Mutating a minibinder against a Thermoactinomyces RHS repeat protein

The target was an RHS repeat protein from Thermoactinomyces, possibly just one domain of it. The site lay mainly along an exposed beta strand and the sheet surface beside it, and the binder was a 77-residue miniprotein. All structures and binding outcomes here were predicted by computation, and none was measured.

Target sequence: MARRKTADGNMTFNRYNGAGDLVERDIFDKNGNLLYSYLYTYDNKGRITSVTETDGTNPPKTTSYEYDALDQLTKETRPDGTVIQIPFCIALYIMISGTCG

Starting binder: DNGVIYHDFEIGDYIWNAASRKTKEDPTVYSVNAELYKYDDKGIEAKMVLEINFYYRTKKELVSKLIKVVREYVANQ

Backbone model:
Amino acid sequence: MARRKTADGNMTFNRYNGAGDLVERDIFDKNGNLLYSYLYTYDNKGRITSVTETDGTNPPKTTSYEYDALDQLTKETRPDGTVIQIPFCIALYIMISGTCG
Amino acid sequence: DNGVIYHDFEIGDYIWNAASRKTKEDPTVYSVNAELYKYDDKGIEAKMVLEINFYYRTKKELVSKLIKVVREYVANQ
Repeated sequence: MARRKTADGNMTFNRYNGAGDLVERDIFDKNGNLLYSYLYTYDNKGRITSVTETDGTNPPKTTSYEYDALDQLTKETRPDGTVIQIPFCIALYIMISGTCG
Repeated sequence: DNGVIYHDFEIGDYIWNAASRKTKEDPTVYSVNAELYKYDDKGIEAKMVLEINFYYRTKKELVSKLIKVVREYVANQ
């Protein structure tokens, strides 16, 4: 298992659910103070549906994700309310070009 | 899920791998088995150097204990 060494002395704590999905990641400074915490939720297909970030001071910030029946990401809702809609590649395009990116 | 909570905790050249579950006697208490591994100089392979078992109630207790133990281990090397 290869990894890069970090020089900042930060410590990374991860918690996983029974399915092996990452449900929490906490970053501590070298003195053990929490810098950031990330919480993750998943749907019943194991796809990420939200990420919530907190630094312990500001209100938590949540980004949400939605998917279509083809498992493609179609919508991202950011903490400020910004919605990014990702157009699904049309099935006709696949039939004509042989690809959908 | 089998009621087991898995953690890892990366501290310097070390990583904890831990598995916790609520105790039968008191569901507010967790029992944890934690294994400490040390990465080689290239960060490619890790070998187990320590294994501990203990009880804790809160994430703060777990995190504090894991930090303390690895630092005591490093100080005695």

In the starting model, the binder's first strand paired with the target's, with binder Tyr6, Asp8 and Glu10 making backbone hydrogen bonds to target Tyr16, Asn14 and Thr12. A binder helix lay across the neighbouring surface. Each candidate was built on the working design, meaning the best one up to that point, and compared with it.

The first candidate was Ile44Leu, in a binder loop where the isoleucine only grazed target Ala2. Adding it was predicted to leave binding about the same, and it was not kept. Leucine brushed target Met1 and Ala2, so this swap between similar side chains probably had little contact to gain or lose.

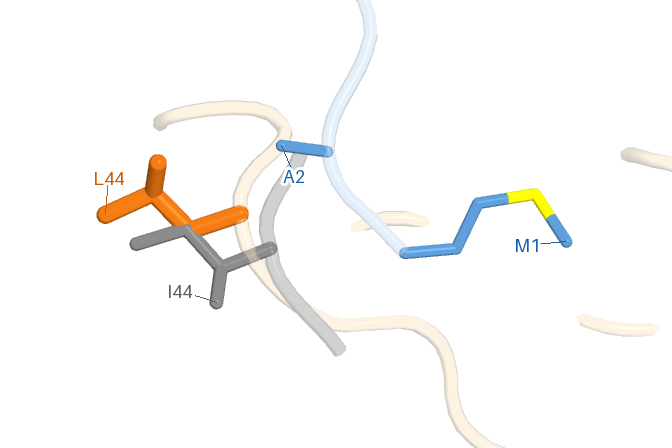
Ile44Leu near target Met1 and Ala2, with the old side chain gray, the new one orange and target residues blue. Dashes in these pictures mark polar contacts in a single prediction; only those that persist from model to model count as bonds in the text.

Next came Phe9Trp + Arg71Leu. Binder Phe9 sat against target Met11, Thr12, Phe13 and Phe28, while Arg71, on the helix, hydrogen-bonded to the backbone of target Lys30. The pair rendered the modelled binder far less sticky and was dropped. No reliable complex emerged. Tryptophan may have been too bulky, and leucine cannot make that side-chain hydrogen bond, but this candidate could not separate the two effects.

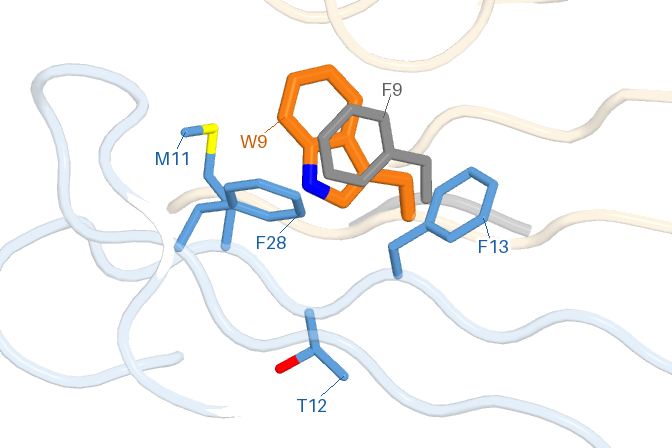
Phe9Trp with target Met11, Thr12, Phe13 and Phe28.

His7Ser changed a first-strand residue that rested against target Phe13 and Arg15. With it engineered in, the target was predicted to find the binder a tighter partner, and this became the working design. Serine kept the Phe13 contact but not the one with Arg15. The contacts do not explain the gain, though a small side chain may have let the strands settle together more easily.

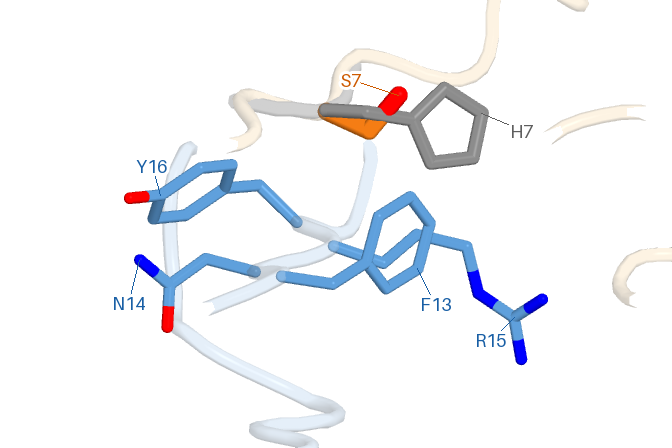
His7Ser with target Phe13, Asn14, Arg15 and Tyr16.

Ile11Lys + Lys59Arg altered both strand and helix. Binder Ile11 lay against target Met11, and Lys59 leaned on target Phe13 and Glu24 while forming salt bridges with Glu24 and Asp26. In this variant the computed binding was far weaker, so it was discarded. The binder could not be placed with confidence. A charge beside the greasy Met11 is a plausible cause, although the arginine may have contributed.

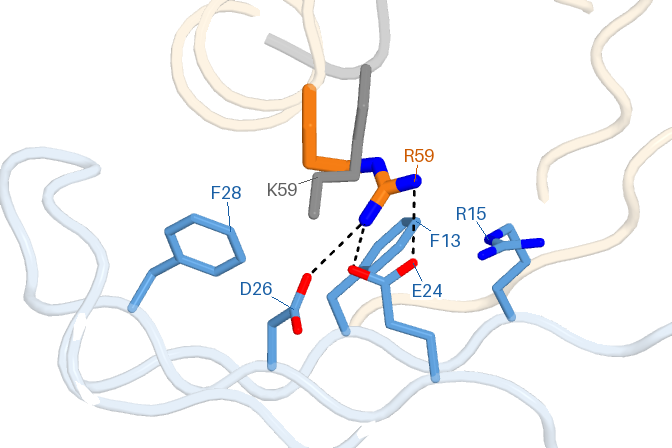
Lys59Arg with target Phe13, Arg15, Glu24, Asp26 and Phe28.

Tyr39Met + Lys59Arg was examined next, pairing the same change at that salt-bridging lysine with one at a third-strand tyrosine that touched target Arg3. Predicted binding was diminished, and neither mutation stayed. Methionine made no lasting contact. Arginine preserved the salt bridges but brought its positive charge close to target Arg15, so repulsion, the lost tyrosine contact or both could have been responsible.

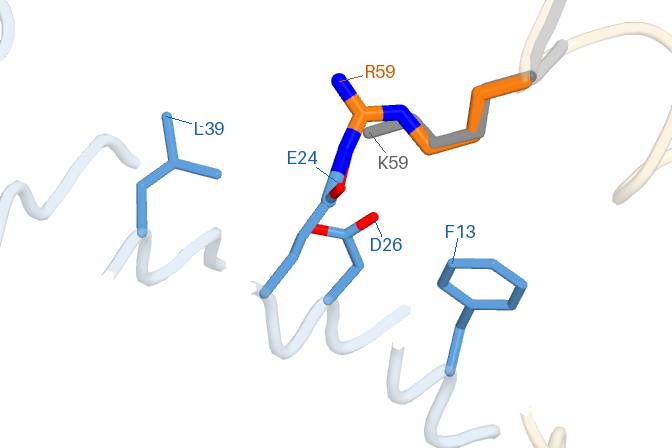
Lys59Arg with target Phe13, Glu24, Asp26 and Leu39.

Ala18Leu + Leu50Lys involved the binder's second and fourth strands, where neither original residue consistently touched the target. Adding the pair was expected to tighten binding, and both joined Ser7 in the working design. Leu18 just reached target Phe13, Lys50 stayed clear, and binder Leu62 and Val63 lost their packing against Phe13. These contacts offer no clear explanation. The binder's own fold may have adjusted, and neither mutation can be credited alone.

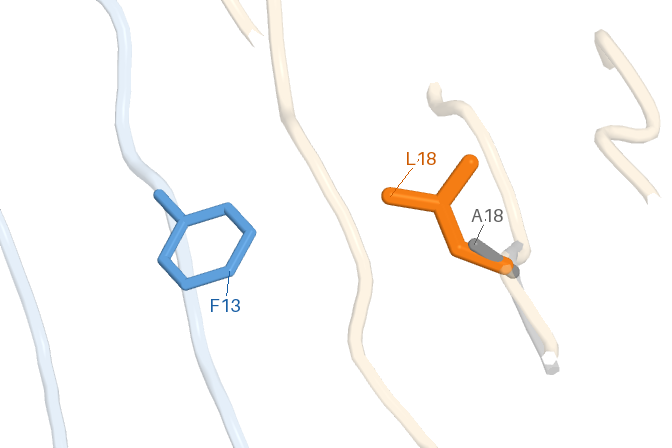
Ala18Leu with target Phe13.

Lys59Pro + Ile67Val changed the helix, at the lysine bridging to target Glu24 and Asp26 and an isoleucine touching target Met11. It made the binder less sticky in the prediction and was set aside. Val67 still reached Met11, but Pro59 held no contact. Proline has no charge to offer the acidic pair and can disturb a helix, making it the likelier culprit.

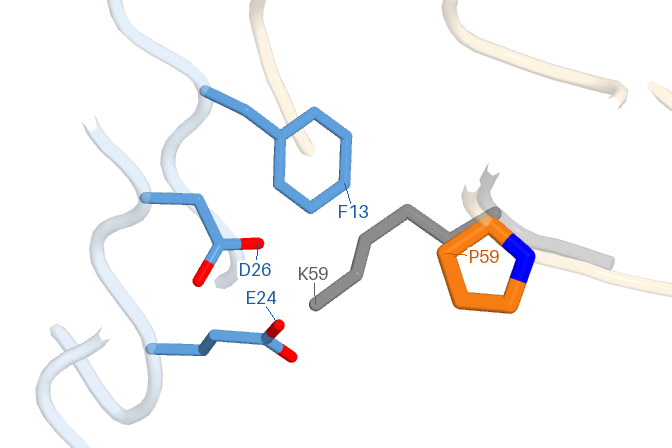
Lys59Pro with target Phe13, Glu24 and Asp26.

Then came Asp8Tyr + Leu62Tyr. Besides its backbone pairing, binder Asp8 nestled against and hydrogen-bonded to target Asn14 and Tyr16, whereas Leu62 only skimmed target Phe13. The target was predicted to find this a much looser partner, and it was rejected. Tyr62 gained packing against Phe13. Tyr8 kept the backbone bond and touched Tyr16, but lost the other hydrogen bonds, which may have outweighed any added aromatic contact.

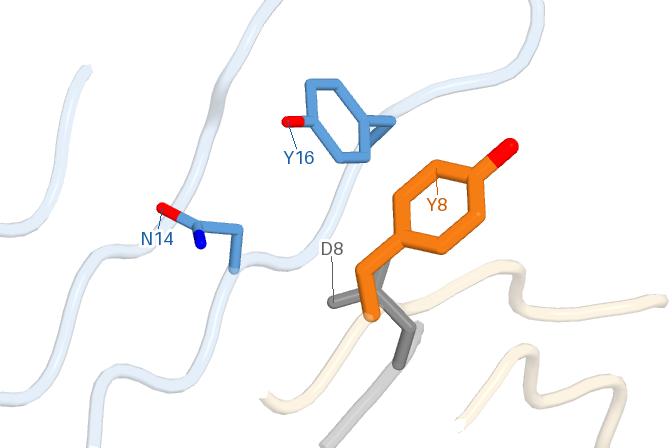
Asp8Tyr with target Asn14 and Tyr16.

Tyr6Phe removed the hydroxyl from a binder residue that was backbone-bonded to target Tyr16. Modelled binding in this variant was about as strong as in the working design, which stayed as it was. The backbone bond survived, suggesting that the hydroxyl mattered little. Elsewhere, binder Glu10 gained a salt bridge to target Arg4, and Asp8 lost its packing against target Asn14.

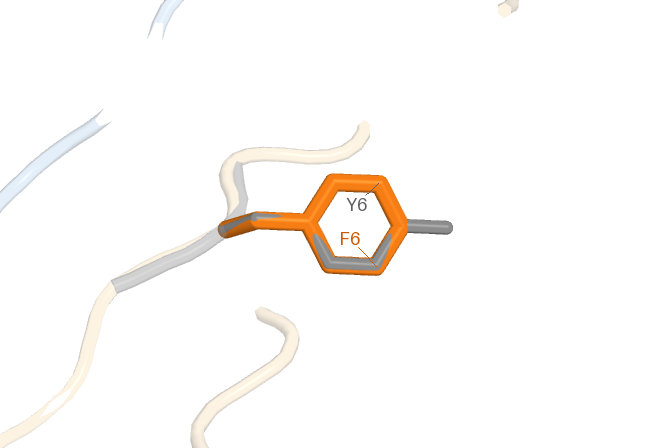
Tyr6Phe, with no target residue near enough to be drawn.

Phe9Tyr was examined alone, adding a hydroxyl to the ring that sat among target Met11, Thr12, Phe13 and Phe28. Predicted binding was greatly diminished, and phenylalanine stayed. The modelling gave no trustworthy arrangement of the complex. Most likely this largely hydrophobic patch had neither room nor a hydrogen-bonding partner for the hydroxyl.

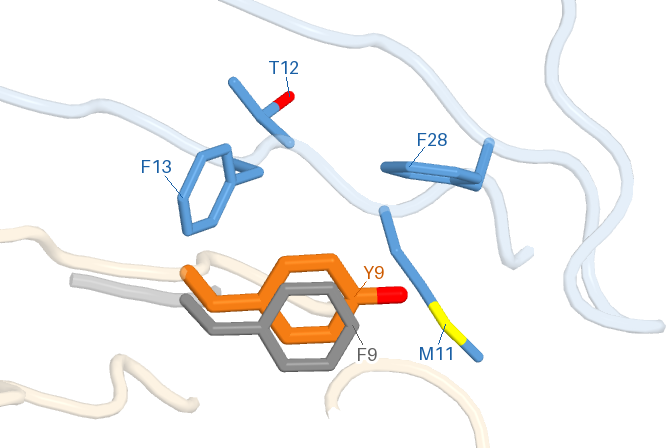
Phe9Tyr with target Met11, Thr12, Phe13 and Phe28.

Phe9Trp by itself put a larger ring at that same patch. Adding it was predicted to weaken binding severely, so it was not adopted. Again the binder found no dependable position. Tryptophan was thus enough to do the damage without Arg71Leu, presumably through its size or shape.

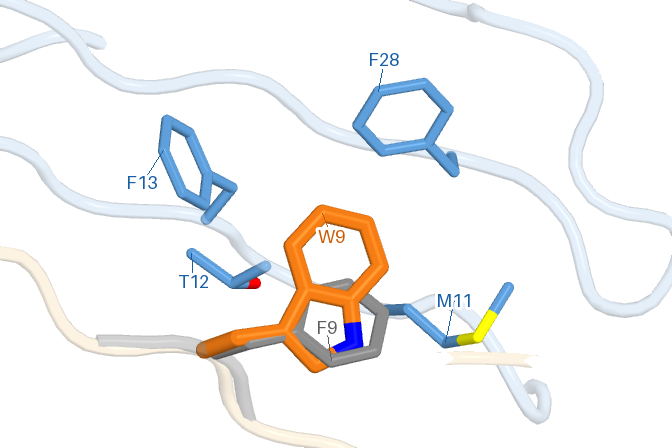
Phe9Trp with target Met11, Thr12, Phe13 and Phe28.

Asp8Arg + Lys59His replaced the binder's partner for target Asn14 and Tyr16, along with its partner for Glu24 and Asp26. The pair left the modelled binder less sticky and was dropped. Arg8 kept the backbone pairing and Tyr16 packing but lost the other hydrogen bonds. His59 still touched target Phe13, but offered a hydrogen bond to Asp26 in place of the salt bridges. Binder Leu18 and Leu62 gained packing against Phe13, apparently too little to compensate, while Ser7 lost a contact it had picked up with target Arg15.

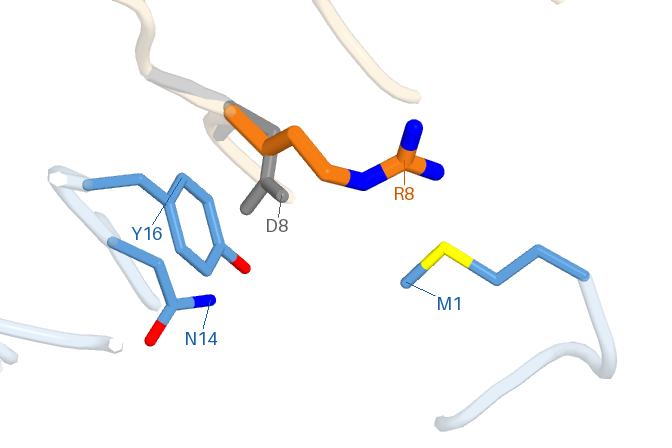
Asp8Arg with target Met1, Asn14 and Tyr16.

Phe9His placed a smaller, more polar ring where phenylalanine met target Met11, Thr12, Phe13 and Phe28. With it engineered in, the binder was expected to be a far looser partner, and it was not retained. No convincing bound structure resulted. Since histidine adds no bulk, the patch seemed to care about hydrophobic character as well as fit.

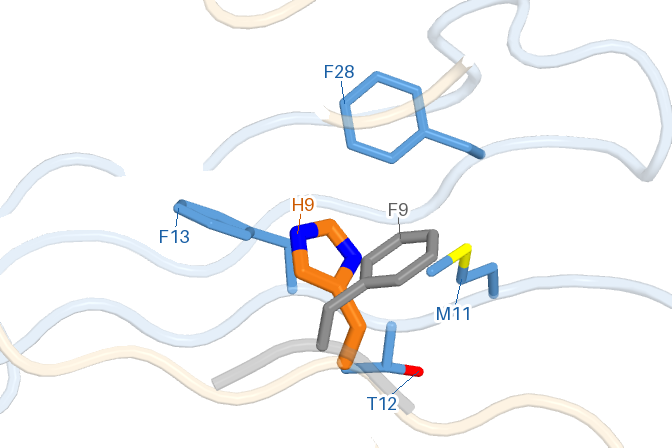
Phe9His with target Met11, Thr12, Phe13 and Phe28.

Ser7Leu + Asp8Glu enlarged adjacent binder residues, the serine touching target Phe13 and Arg15 and the aspartate bonded to Asn14 and Tyr16. Computed binding in this variant was much weaker, and it was discarded. Leu7 touched the same neighbours and Glu8 kept the hydrogen bonds, but packing against Asn14 disappeared, as did binder Phe9's contact with target Phe28. The extra bulk may have nudged the strand out of position, though either mutation could have done that.

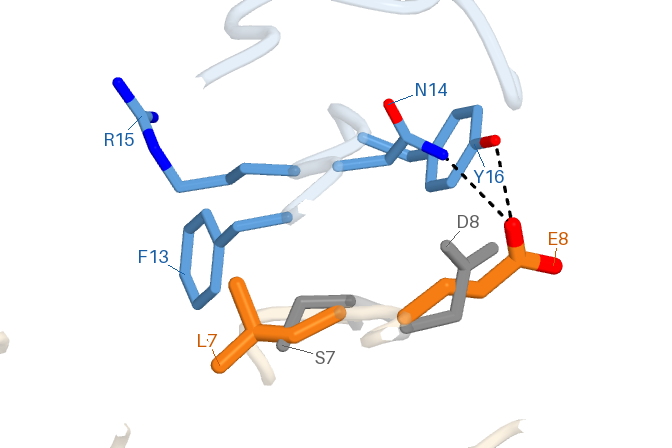
Ser7Leu + Asp8Glu with target Phe13, Asn14, Arg15 and Tyr16.

Asp41Glu was examined in a binder loop, where the aspartate had no persistent target contact. Predicted binding was essentially unaffected, and the working design stood. Glutamate made no steady contact either, as might be expected for a conservative change outside the interface.

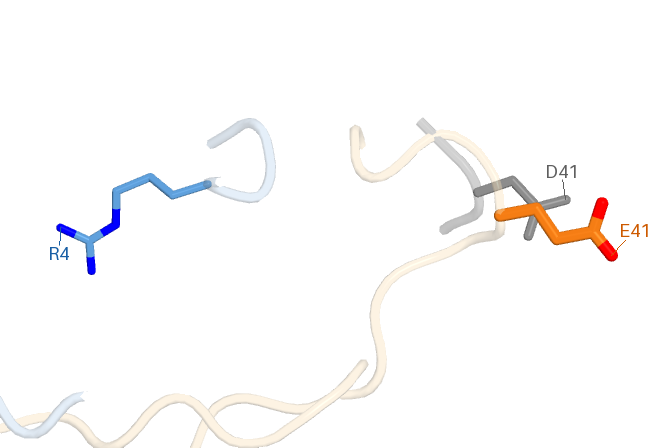
Asp41Glu with target Arg4.

Phe9Tyr + Asp13Tyr combined a change at the ring lying among target Met11, Phe13 and Phe28 with one at a loop aspartate salt-bridged to target Arg4. Adding both was predicted to weaken binding, and they were not kept. The binder docked differently. Its Tyr13 lay against target Phe13, Asn14 and Arg15 and backbone-bonded to Asn14 and Tyr16, while Tyr9 only brushed target Asn10, Met11 and Thr12. This looked like an alternative strand pairing that left the hydrophobic patch poorly filled.

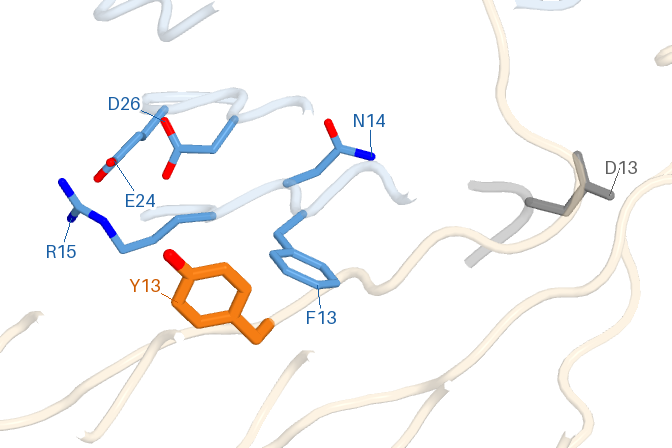
Asp13Tyr with target Phe13, Asn14, Arg15, Glu24 and Asp26, the old binder laid onto the new pose.

Phe9Val + Ile11Trp shrank that same phenylalanine and enlarged the binder isoleucine resting on target Met11. It rendered the binder less sticky in the model and was set aside. Val9 touched target Met11 and Phe13 but no longer Thr12 or Phe28. Trp11 stayed against Met11, and binder Gly12 gained a backbone hydrogen bond to target Thr6. Valine was probably too short for the patch, although tryptophan's share is unknown.

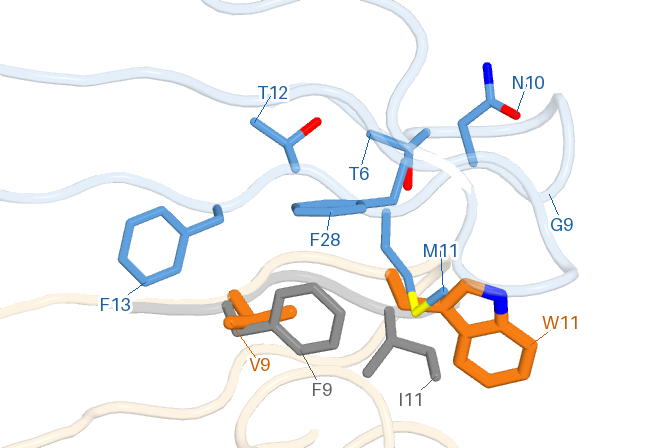
Phe9Val + Ile11Trp with target Thr6, Gly9, Asn10, Met11, Thr12, Phe13 and Phe28.

Asp8Leu + Val63Leu changed the aspartate bonded to target Asn14 and Tyr16 and a helix valine touching target Phe28. The target was predicted to find this a looser partner, so it was rejected. Leu8 kept the backbone bond and Tyr16 packing but could make no side-chain hydrogen bonds. Leu63 reached both Phe13 and Phe28, while binder Phe9 lost Phe28 and Ser7 lost target Arg15. Missing polar bonds and crowding near Phe9 are both plausible causes.

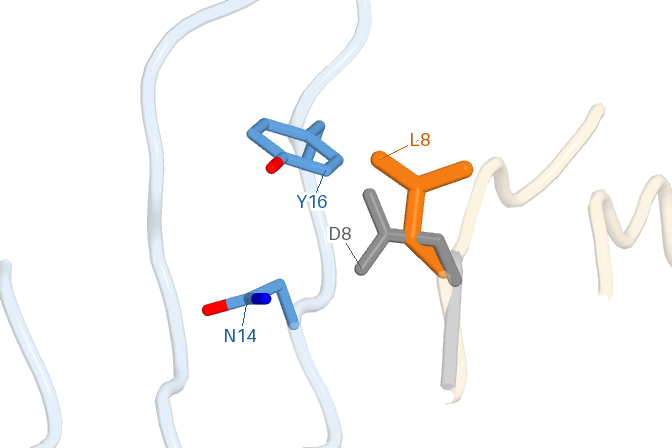
Asp8Leu with target Asn14 and Tyr16.

Lys42Leu altered a binder loop residue with no regular target contact. In this variant, predicted binding was about as strong as before, and it was not carried forward. Leucine grazed target Arg3, and binder Asp13 gained packing and a salt bridge with target Lys5. These peripheral contacts apparently added little.

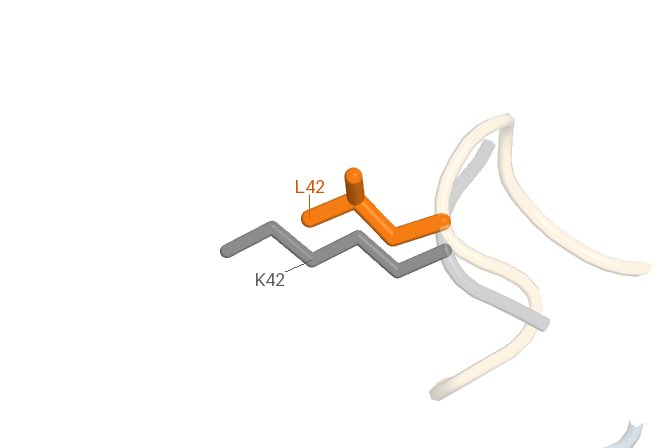
Lys42Leu, with no target residue near enough to be drawn.

The best design overall was therefore His7Ser + Ala18Leu + Leu50Lys, with a confidently modelled interface and far better predicted binding than the starting binder.

Final binder: DNGVIYSDFEIGDYIWNLASRKTKEDPTVYSVNAELYKYDDKGIEAKMVKEINFYYRTKKELVSKLIKVVREYVANQ

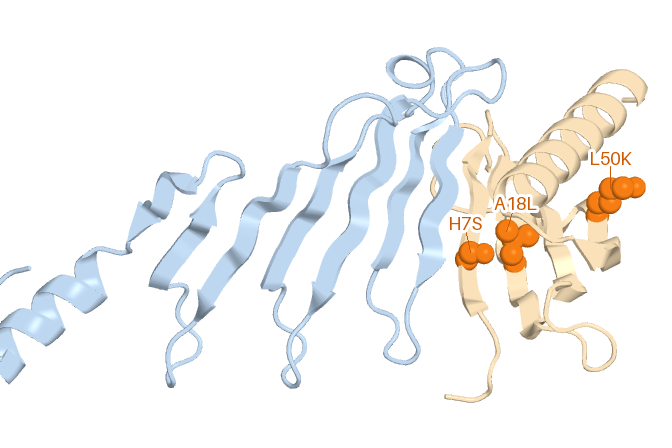
The whole final complex, with the target pale blue, the binder pale orange and side chains that differ from the start as orange spheres.

For this target, the predictions favor a binder strand that pairs through positions 6, 8 and 10 with target Tyr16, Asn14 and Thr12. The clearest side-chain preference is phenylalanine at binder position 9, set against target Met11, Phe13 and Phe28, where tyrosine, tryptophan and histidine each fared far worse alone. They also favor a small serine at 7, a short aspartate at 8 for target Asn14 and Tyr16, and lysine at 59 for target Glu24 and Asp26, although positions 8 and 59 were only changed alongside others.

Around that core, the favored design has hydrophobic binder residues at 11, 63 and 67 covering target Met11 and Phe28, Asp13 and Arg71 reaching target Arg4 and the Lys30 backbone, and Leu18 and Lys50 kept as a pair. The predictions argue against crowding the paired strand, putting polar groups into the hydrophobic patch or giving up the salt bridges at 59, and showed little to gain from the changes tried at binder loop positions 41, 42 and 44.